# Tuning a nanobody against a DUF2442 protein

The target is a bacterial DUF2442 domain-containing protein.

Target sequence: MFLRIQQADYIEDYQIRLVFNDGRVGVVDLAAELYGEVFEPLRDRDYFRAFTLDGHTLTWPHGADFAPEFLSELLDQEKLPGSASEGPETQTAPIR

Starting nanobody, numbered sequentially along the chain: EVQLVESGGGLVQAGGSLRLFCAASGFTVEDSLMAWLRQAPGKRREWVALILSSGRPYYAKSVKDRFTISRDNAKNTVSLQMNSLKPEDTAIYFCAKHEETRGHNHYSWGQGTQVTVSS

Backbone model:
């Protein structure tokens, strides 16, 4: 089964809540990833909010995207709210 | 109800200019991310230009310096000035509004207006 993002919601700043097709749920913070020619435009928060789910991942109008596998790995490294993981670690996102 | 009505399309010779208009109702363009997309025969729909609620524009590389997106907040309209047109610009042009919907952000768009550039 190929990993895909089924739902994505803007939270605040550079944070997006993701639901994957494998049942994982969590909030990623993309602030550290917004560098270089492709991703630097996303530092404009109003533009950052312009994402859609194209090809089952986060996509922006100028063509930037993130691989679902990369976003999944990012969730593994961060605290995640409401993660129903059977894995060895608990991850939570900041409480609003 | 969100409605977007495009106009201003037509036939033009290469090197010519056209101005497209989008009349919006059911929401305020000033508060919205508005965009123009286009779809050429046999191709996927692609973005062309967008204007943020702040008024800051962004353009696809293929149209940068030739196209200008602008808005008239008093008339609740968005326009696309297209200069130095090329046959490759032939497409149906759609005005679009970015919609934030829980779990599934997407664009709402109108019926489109045909632009045909002849050589």
């Amino acid at each position: 089964m190929f990993l895909r993002i089924q739902q994505a919601d803007y939270i605040e700043d550079y944070q997006i809540r993701l639901v994957f097709n494998d049942g994982r749920v969590g909030v990623v913070d993309l602030a550290a990833e917004l560098y270089g020619e492709v991703f630097e435009p996303l530092r404009d928060r109003d533009y950052f909010r312009a994402f859609t789910l194209d090809g089952h991942t986060l996509t922006w109008p100028h063509g930037a995207d993130f691989a679902p596998e990369f976003l999944s790995e990012l969730l593994d490294q961060e605290k995640l709210p409401g993660s129903a993981s059977e894995g060895p670690e608990t991850q939570t996102a900041p409480i609003r | 109800e969100v409605q977007l009505v495009e106009s201003g399309g037509g036939l033009v010779q290469a090197g010519g200019s056209l101005r497209l208009f989008c009349a919006a109702s059911g929401f305020t363009v000033e508060d919205s991310l508005m965009a123009w997309l286009r779809q050429a025969p046999g191709k996927r729909r692609e973005w062309v230009a967008l204007i943020l609620s702040s008024g800051r524009p962004y353009y696809a590389k293929s149209v940068k310096d030739r196209f200008t997106i602008s808005r008239d907040n008093a008339k609740n309209t968005v326009s696309l000035q297209m200069n130095s047109l090329k046959p490759e610009d032939t497409a149906i042009y759609f005005c679009a509004k970015h919609e934030e919907t829980r779990g599934h952000n997407h664009y709402s768009w109108g019926q489109g207006t045909q632009v045909t550039v002849s050589s």

Every structure and binding outcome here is computed rather than measured.

## Leu50Trp

Q: The binder's Leu50, in CDR2, rests against target Tyr47 and Pro61. What happens when it becomes tryptophan?

A: The mutant is predicted to bind worse than the starting design, which remains the incumbent, or best so far. No reliable binding pose emerges. The indole ring may be too bulky for the space that leucine fills.

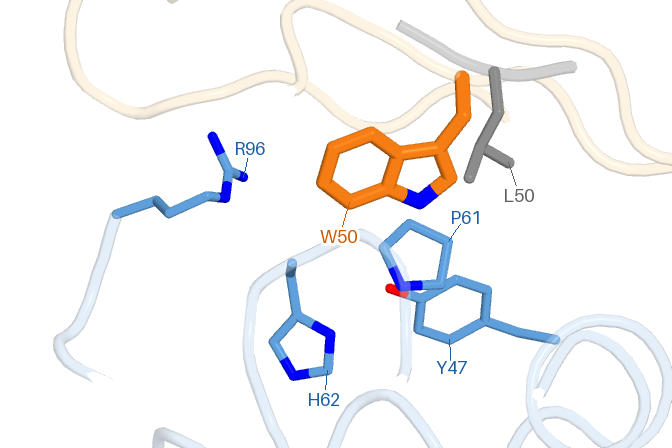
Leu50Trp is shown with the old side chain in gray, the new one in orange, and target Tyr47, Pro61 and His62 in blue. Only one of the repeated predictions is pictured each time, with dashes for its possible hydrogen bonds; a bond that most other predictions lack is treated as absent in the text.

## Ser53Met + Arg102Lys + Asn105Gly

Q: The binder's Ser53 (CDR2) grazes target Asp46. In CDR3, Arg102 grazes target Asp9, and Asn105 lies against target Phe51 and Thr52. How does this mutant fare?

A: It ranks far lower, and its placement on the target is uncertain. Glycine may cost packing and loosen CDR3, but the three effects cannot be separated.

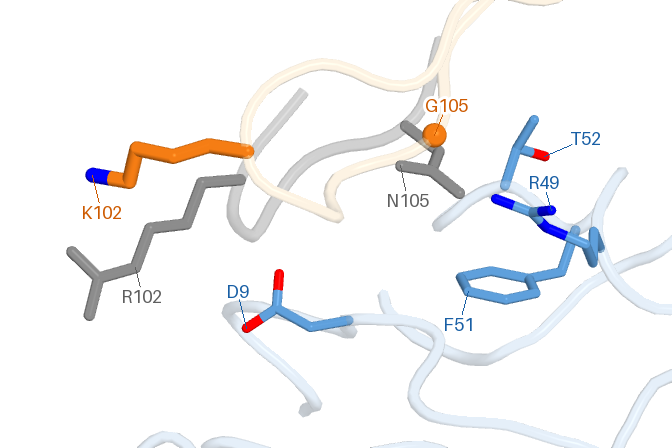
Asn105Gly and Arg102Lys appear with target Asp9, Arg49, Phe51 and Thr52.

## His98Arg + Tyr107Ala

Q: In CDR3, His98 sits against target Ala50 and hydrogen-bonds to the backbone of Ala50 and Phe51, while the binder's Tyr107 covers target Thr52. What do arginine and alanine do here?

A: They are expected to reduce affinity sharply, and no dependable complex is modelled. Arginine probably cannot copy histidine's bonding geometry, and alanine gives up an aromatic surface. Either could be responsible.

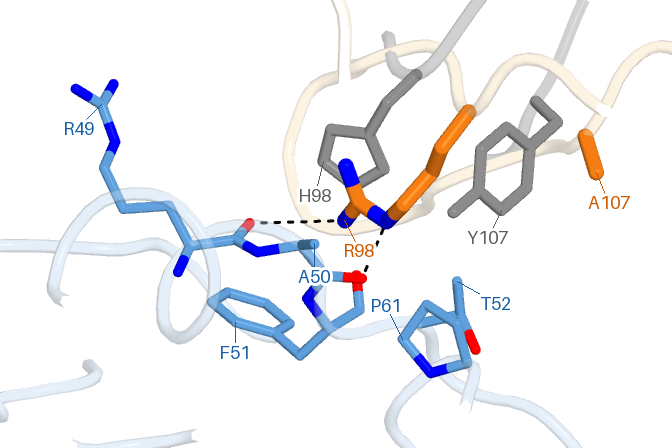
His98Arg + Tyr107Ala is drawn with target Ala50, Phe51 and Thr52.

## Arg56Ser + Glu100Thr + Arg102Ser

Q: Arg56 (CDR2) forms a salt bridge with target Asp44, and Glu100 (CDR3) forms one with target Arg49. The binder's Arg102 brushes target Asp9. What if all three become small and neutral?

A: The mutant is predicted to bind far worse, with no clear pose. Losing the complementary charge pairs is a likely cause, though neither is tested alone.

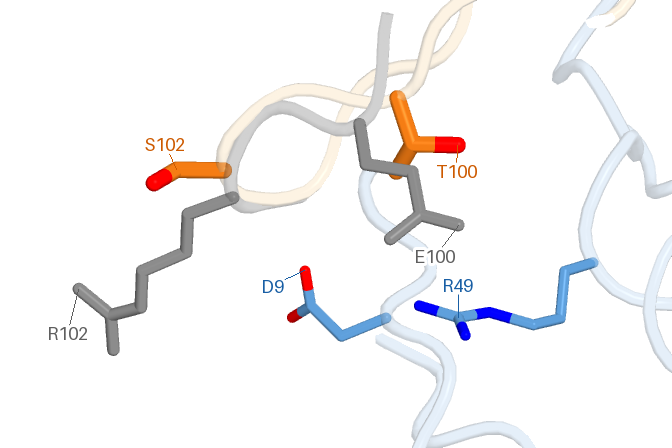
Glu100Thr and Arg102Ser are shown with target Asp9 and Arg49.

## His98Ser

Q: The binder's His98 bonds to the backbone of target Ala50 and Phe51. How does serine, also capable of hydrogen bonding, compare?

A: This change alone is predicted to impair binding severely, leaving the pose unresolved. Serine is probably too short to reach that backbone, and it lacks a ring to lay against Ala50.

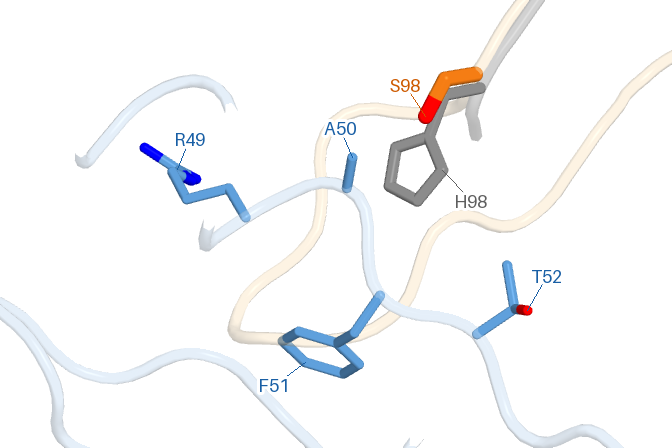
His98Ser is laid onto the incumbent's pose beside target Ala50, Phe51 and Thr52.

## Leu33Ile + Asn105Ser + His106Tyr

Q: Leu33 (CDR1) contacts target Ala50. In CDR3, Asn105 meets target Phe51 and Thr52, and His106 skims that same threonine. Where does this combination rank?

A: It ranks lower than the incumbent. Without a trustworthy pose, there are no new contacts to show which change is responsible.

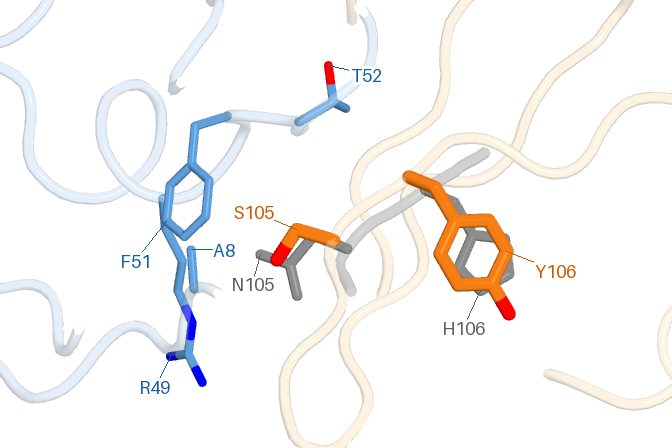
Asn105Ser and His106Tyr appear with target Ala8, Arg49, Phe51 and Thr52.

## Tyr58Ile + Glu100Ile + Tyr107Leu

Q: Tyr58 (CDR2) hydrogen-bonds to target Asp44 and leans on target Tyr47. In CDR3, Glu100 pairs with target Arg49, and Tyr107 covers target Thr52. What follows when all three turn aliphatic?

A: Expected affinity falls steeply, and the binder cannot be placed reliably. These side chains can form neither the hydrogen bond nor the salt bridge, which plausibly contributes, although each change's share is unknown.

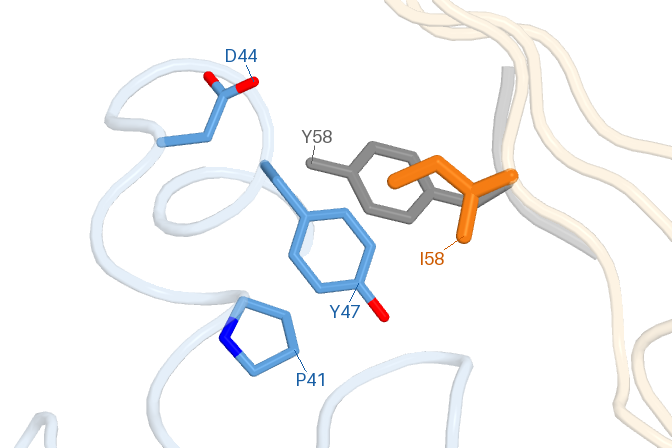
Tyr58Ile is overlaid on the incumbent's pose with target Pro41, Asp44 and Tyr47.

## Arg102Pro

Q: Arg102 in CDR3 makes glancing contact with target Asp9. What does proline do in its place?

A: The mutant ranks about the same, so the incumbent stays. Proline touches Asp9 just as lightly, suggesting that arginine's charge contributes little here.

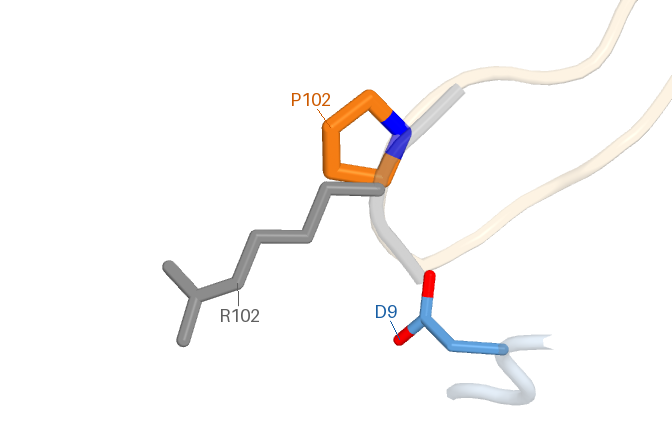
Arg102Pro is shown beside target Asp9.

## Ser53Arg

Q: Ser53 in CDR2 only just reaches target Asp46. How does a long, positive side chain fare?

A: Predicted binding is essentially unchanged, and the change is not kept. Arg53 gains a salt bridge with Asp46 but also approaches target Arg49, so repulsion may cancel the attraction.

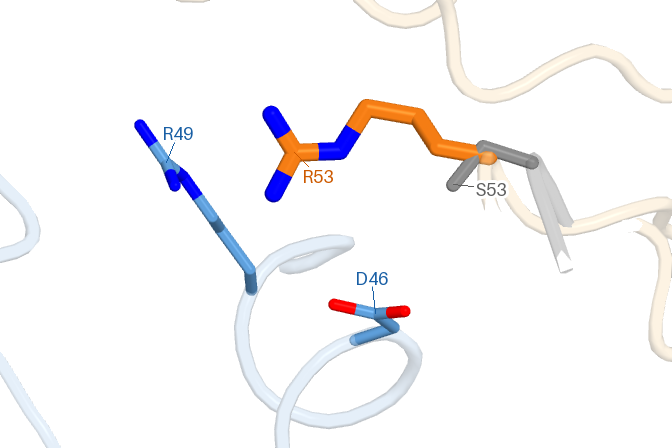
Ser53Arg is drawn with target Asp46 and Arg49.

## Leu50Ile

Q: The binder's Leu50 nestles against target Tyr47 and Pro61. What comes of swapping it for its isomer?

A: The mutant ranks about level with the incumbent, so leucine stays. Isoleucine keeps both contacts. Given the tryptophan result, this spot seems to suit a medium-sized hydrophobic residue.

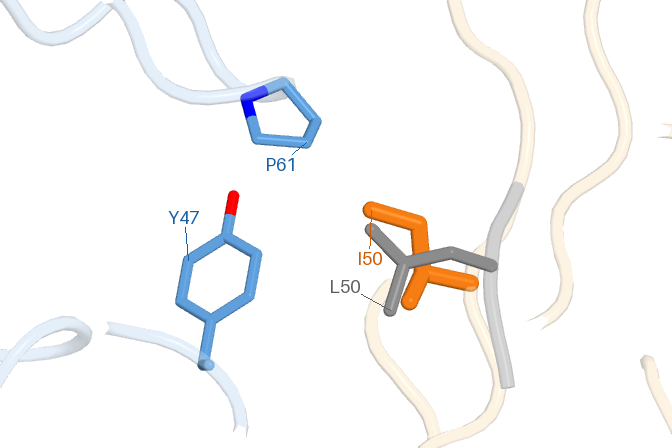
Leu50Ile appears with target Tyr47 and Pro61.

## Leu33Thr + Arg102Pro + Asn105Ala

Q: Leu33 (CDR1) rests on target Ala50. In CDR3, Arg102 grazes target Asp9, and Asn105 lies against target Phe51 and Thr52. What do these changes do together?

A: The mutant is predicted to bind far better and becomes the incumbent. Ala105 still meets Phe51 and gains a backbone-to-backbone hydrogen bond with target Leu53. Thr33 and Pro102 only brush Ala50 and Asp9, respectively, and the binder's His98 loses its bond to the Ala50 backbone.

Alanine may let CDR3 settle against the target strand that carries Leu53. Proline alone made little difference, which points toward the other changes or the combination, without singling one out.

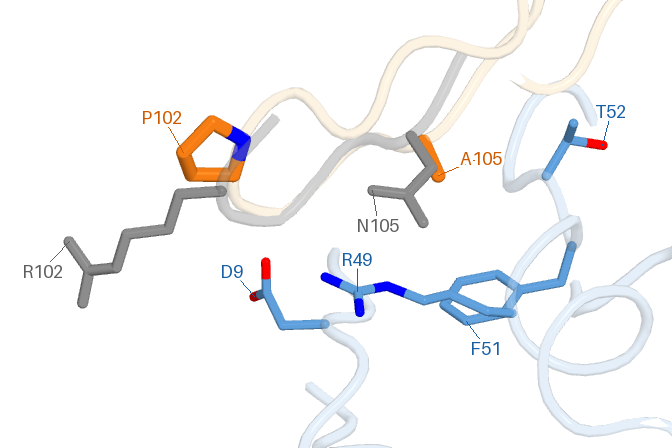
Asn105Ala and Arg102Pro are shown with target Asp9, Arg49, Phe51 and Thr52.

## Ala105Trp

Q: The incumbent's Ala105 touches target Phe51 and pairs with the backbone of target Leu53. What happens with a much larger side chain?

A: Expected affinity hardly moves, and alanine is retained. Trp105 keeps the backbone bond, hydrogen-bonds to target Asp9, and spreads across target Asp9, Tyr10, Arg49 and Phe51. The added contacts bring no evident gain, so the shared backbone bond may matter more than side-chain size.

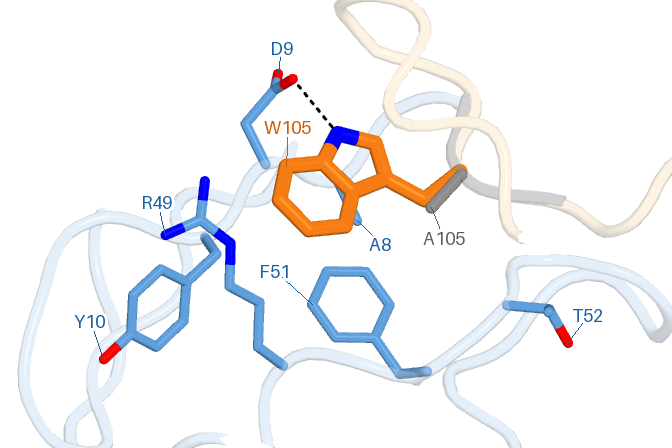
Ala105Trp is drawn with target Asp9, Tyr10, Arg49 and Phe51.

## Gly103Arg + His106Arg

Q: In CDR3, the backbone of Gly103 hydrogen-bonds to target Asp9 and to the backbone of target Ala8. The binder's His106 skims target Thr52. How do two arginines fare?

A: They are predicted to impair binding greatly, and no convincing pose is found. Position 103 may need glycine's small size or unusual backbone angles, though the change at 106 could also be responsible.

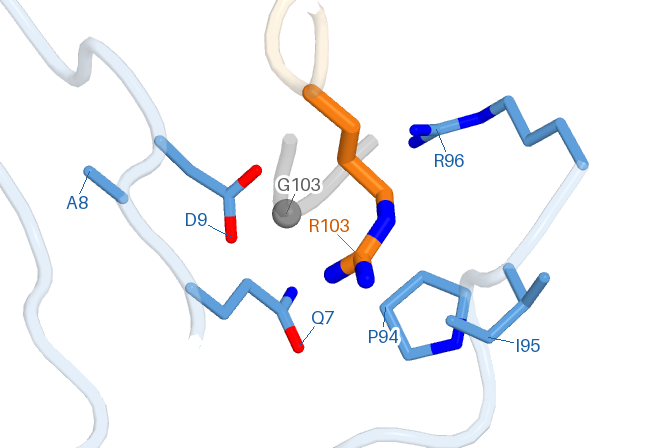
Gly103Arg appears with target Gln7, Ala8 and Asp9.

## Gly103Ser + His104Met + His106Thr

Q: The binder's Gly103 bonds to target Ala8 and Asp9. Its CDR3 neighbor His104 lightly touches target Ala8 and Leu53, while His106 grazes target Thr52. Where does this mutant land?

A: It ranks far lower, with its pose in doubt. Both mutants that replace Gly103 drop sharply, which fits a need for glycine. Both also alter His106, however, so the inference is tentative.

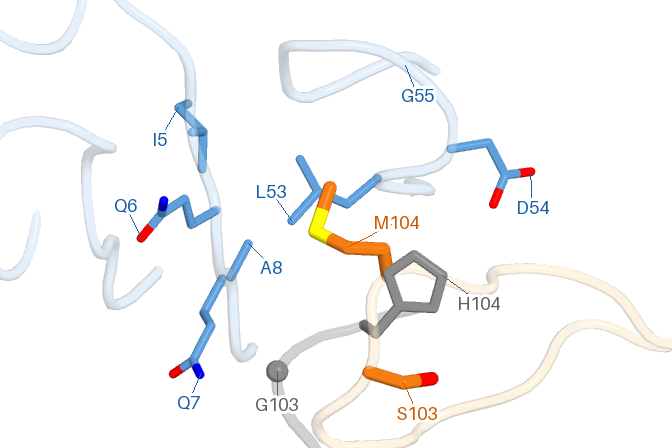
Gly103Ser and His104Met are laid onto the incumbent's pose near target Gln6, Gln7, Ala8 and Leu53.

## His106Tyr

Q: His106 in CDR3 has only marginal contact with target Thr52. What does tyrosine do as the sole change?

A: It is expected to enhance affinity and is carried into a new incumbent. Tyr106 still only skims Thr52, but the binder's His104 gains a backbone-to-backbone hydrogen bond with target Ala8. The benefit may therefore come indirectly, through loop shape. The lower rank of Leu33Ile + Asn105Ser + His106Tyr probably reflects its other changes or its different background.

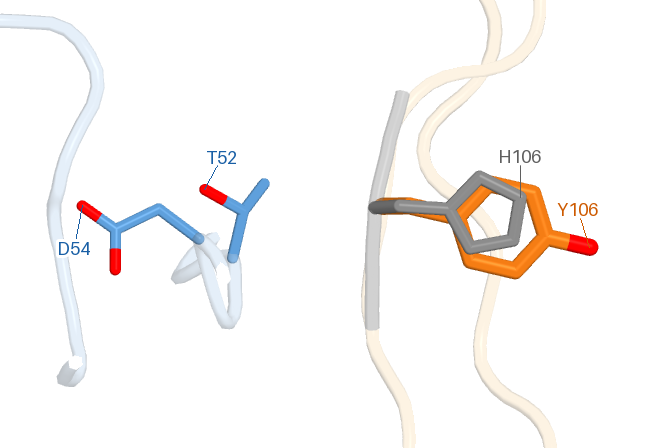
His106Tyr is shown with target Thr52 and Asp54.

## His104Asp + Tyr107Trp

Q: In CDR3, His104 now pairs with the backbone of target Ala8, and Tyr107 lies over target Thr52. How do aspartate and tryptophan compare?

A: The pair is predicted to improve binding, and this mutant becomes the incumbent. Asp104 keeps the backbone bond, Trp107 still covers Thr52, and the binder's framework Trp47 gains a hydrogen bond to the backbone of target Pro61. A small shift in how the binder sits may explain the gain, but neither change can be credited alone.

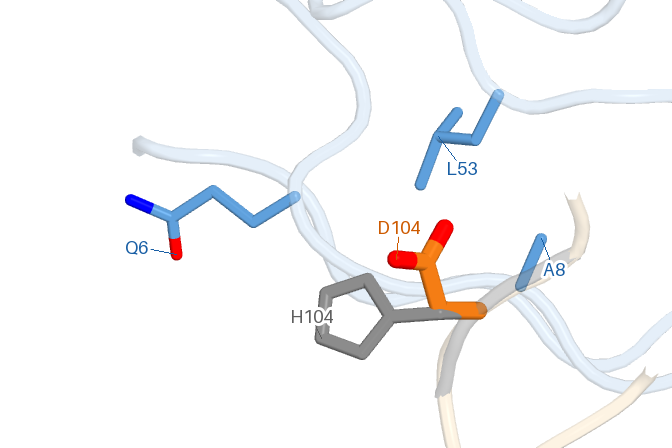
His104Asp is drawn with target Gln6, Ala8 and Leu53.

## Leu33Thr + Arg102Pro + His104Asp + Asn105Ala + His106Tyr + Tyr107Trp

The best design overall carries these six changes and is predicted to bind far better than the start, with a confidently modelled interface.

Final sequence: EVQLVESGGGLVQAGGSLRLFCAASGFTVEDSTMAWLRQAPGKRREWVALILSSGRPYYAKSVKDRFTISRDNAKNTVSLQMNSLKPEDTAIYFCAKHEETPGDAYWSWGQGTQVTVSS

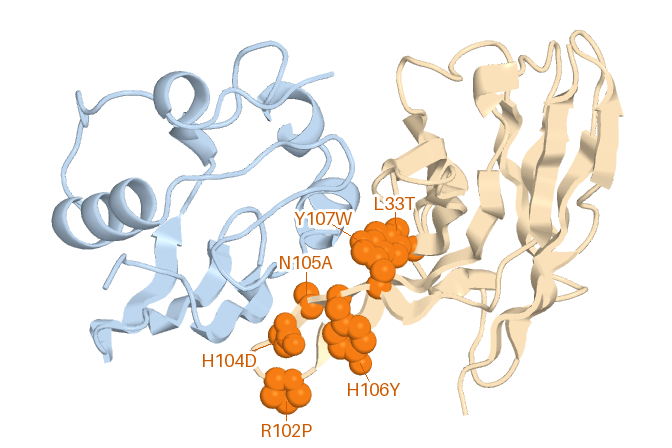
The whole final complex shows the target in pale blue, the binder in pale orange, and side chains that differ from the start as orange spheres.

## What this target wants from a binder

The predictions favor a CDR3 whose backbone pairs with the target's strands, with binder positions 103 and 104 bonding to target Ala8 and position 105 to target Leu53. Glycine looks safest at 103, while alanine and tryptophan serve about equally at 105. Tyrosine is preferred over histidine at 106, and the best designs keep an aromatic residue at 107, over target Thr52.

They also favor keeping binder His98 against target Ala50 and Phe51, Glu100 opposite target Arg49, and Arg56 and Tyr58 bonded to target Asp44. Hydrophobic packing comes from leucine or isoleucine at binder position 50 against target Tyr47 and Pro61, supported by binder Leu52 on the tyrosine and Trp47 on the proline.

The predictions argue against tryptophan at binder position 50 and serine at 98. On the less direct evidence of combined changes, they also disfavor replacing Gly103 or removing the charge pairs. Extra contacts alone, as with arginine at 53 or tryptophan at 105, need not raise predicted affinity.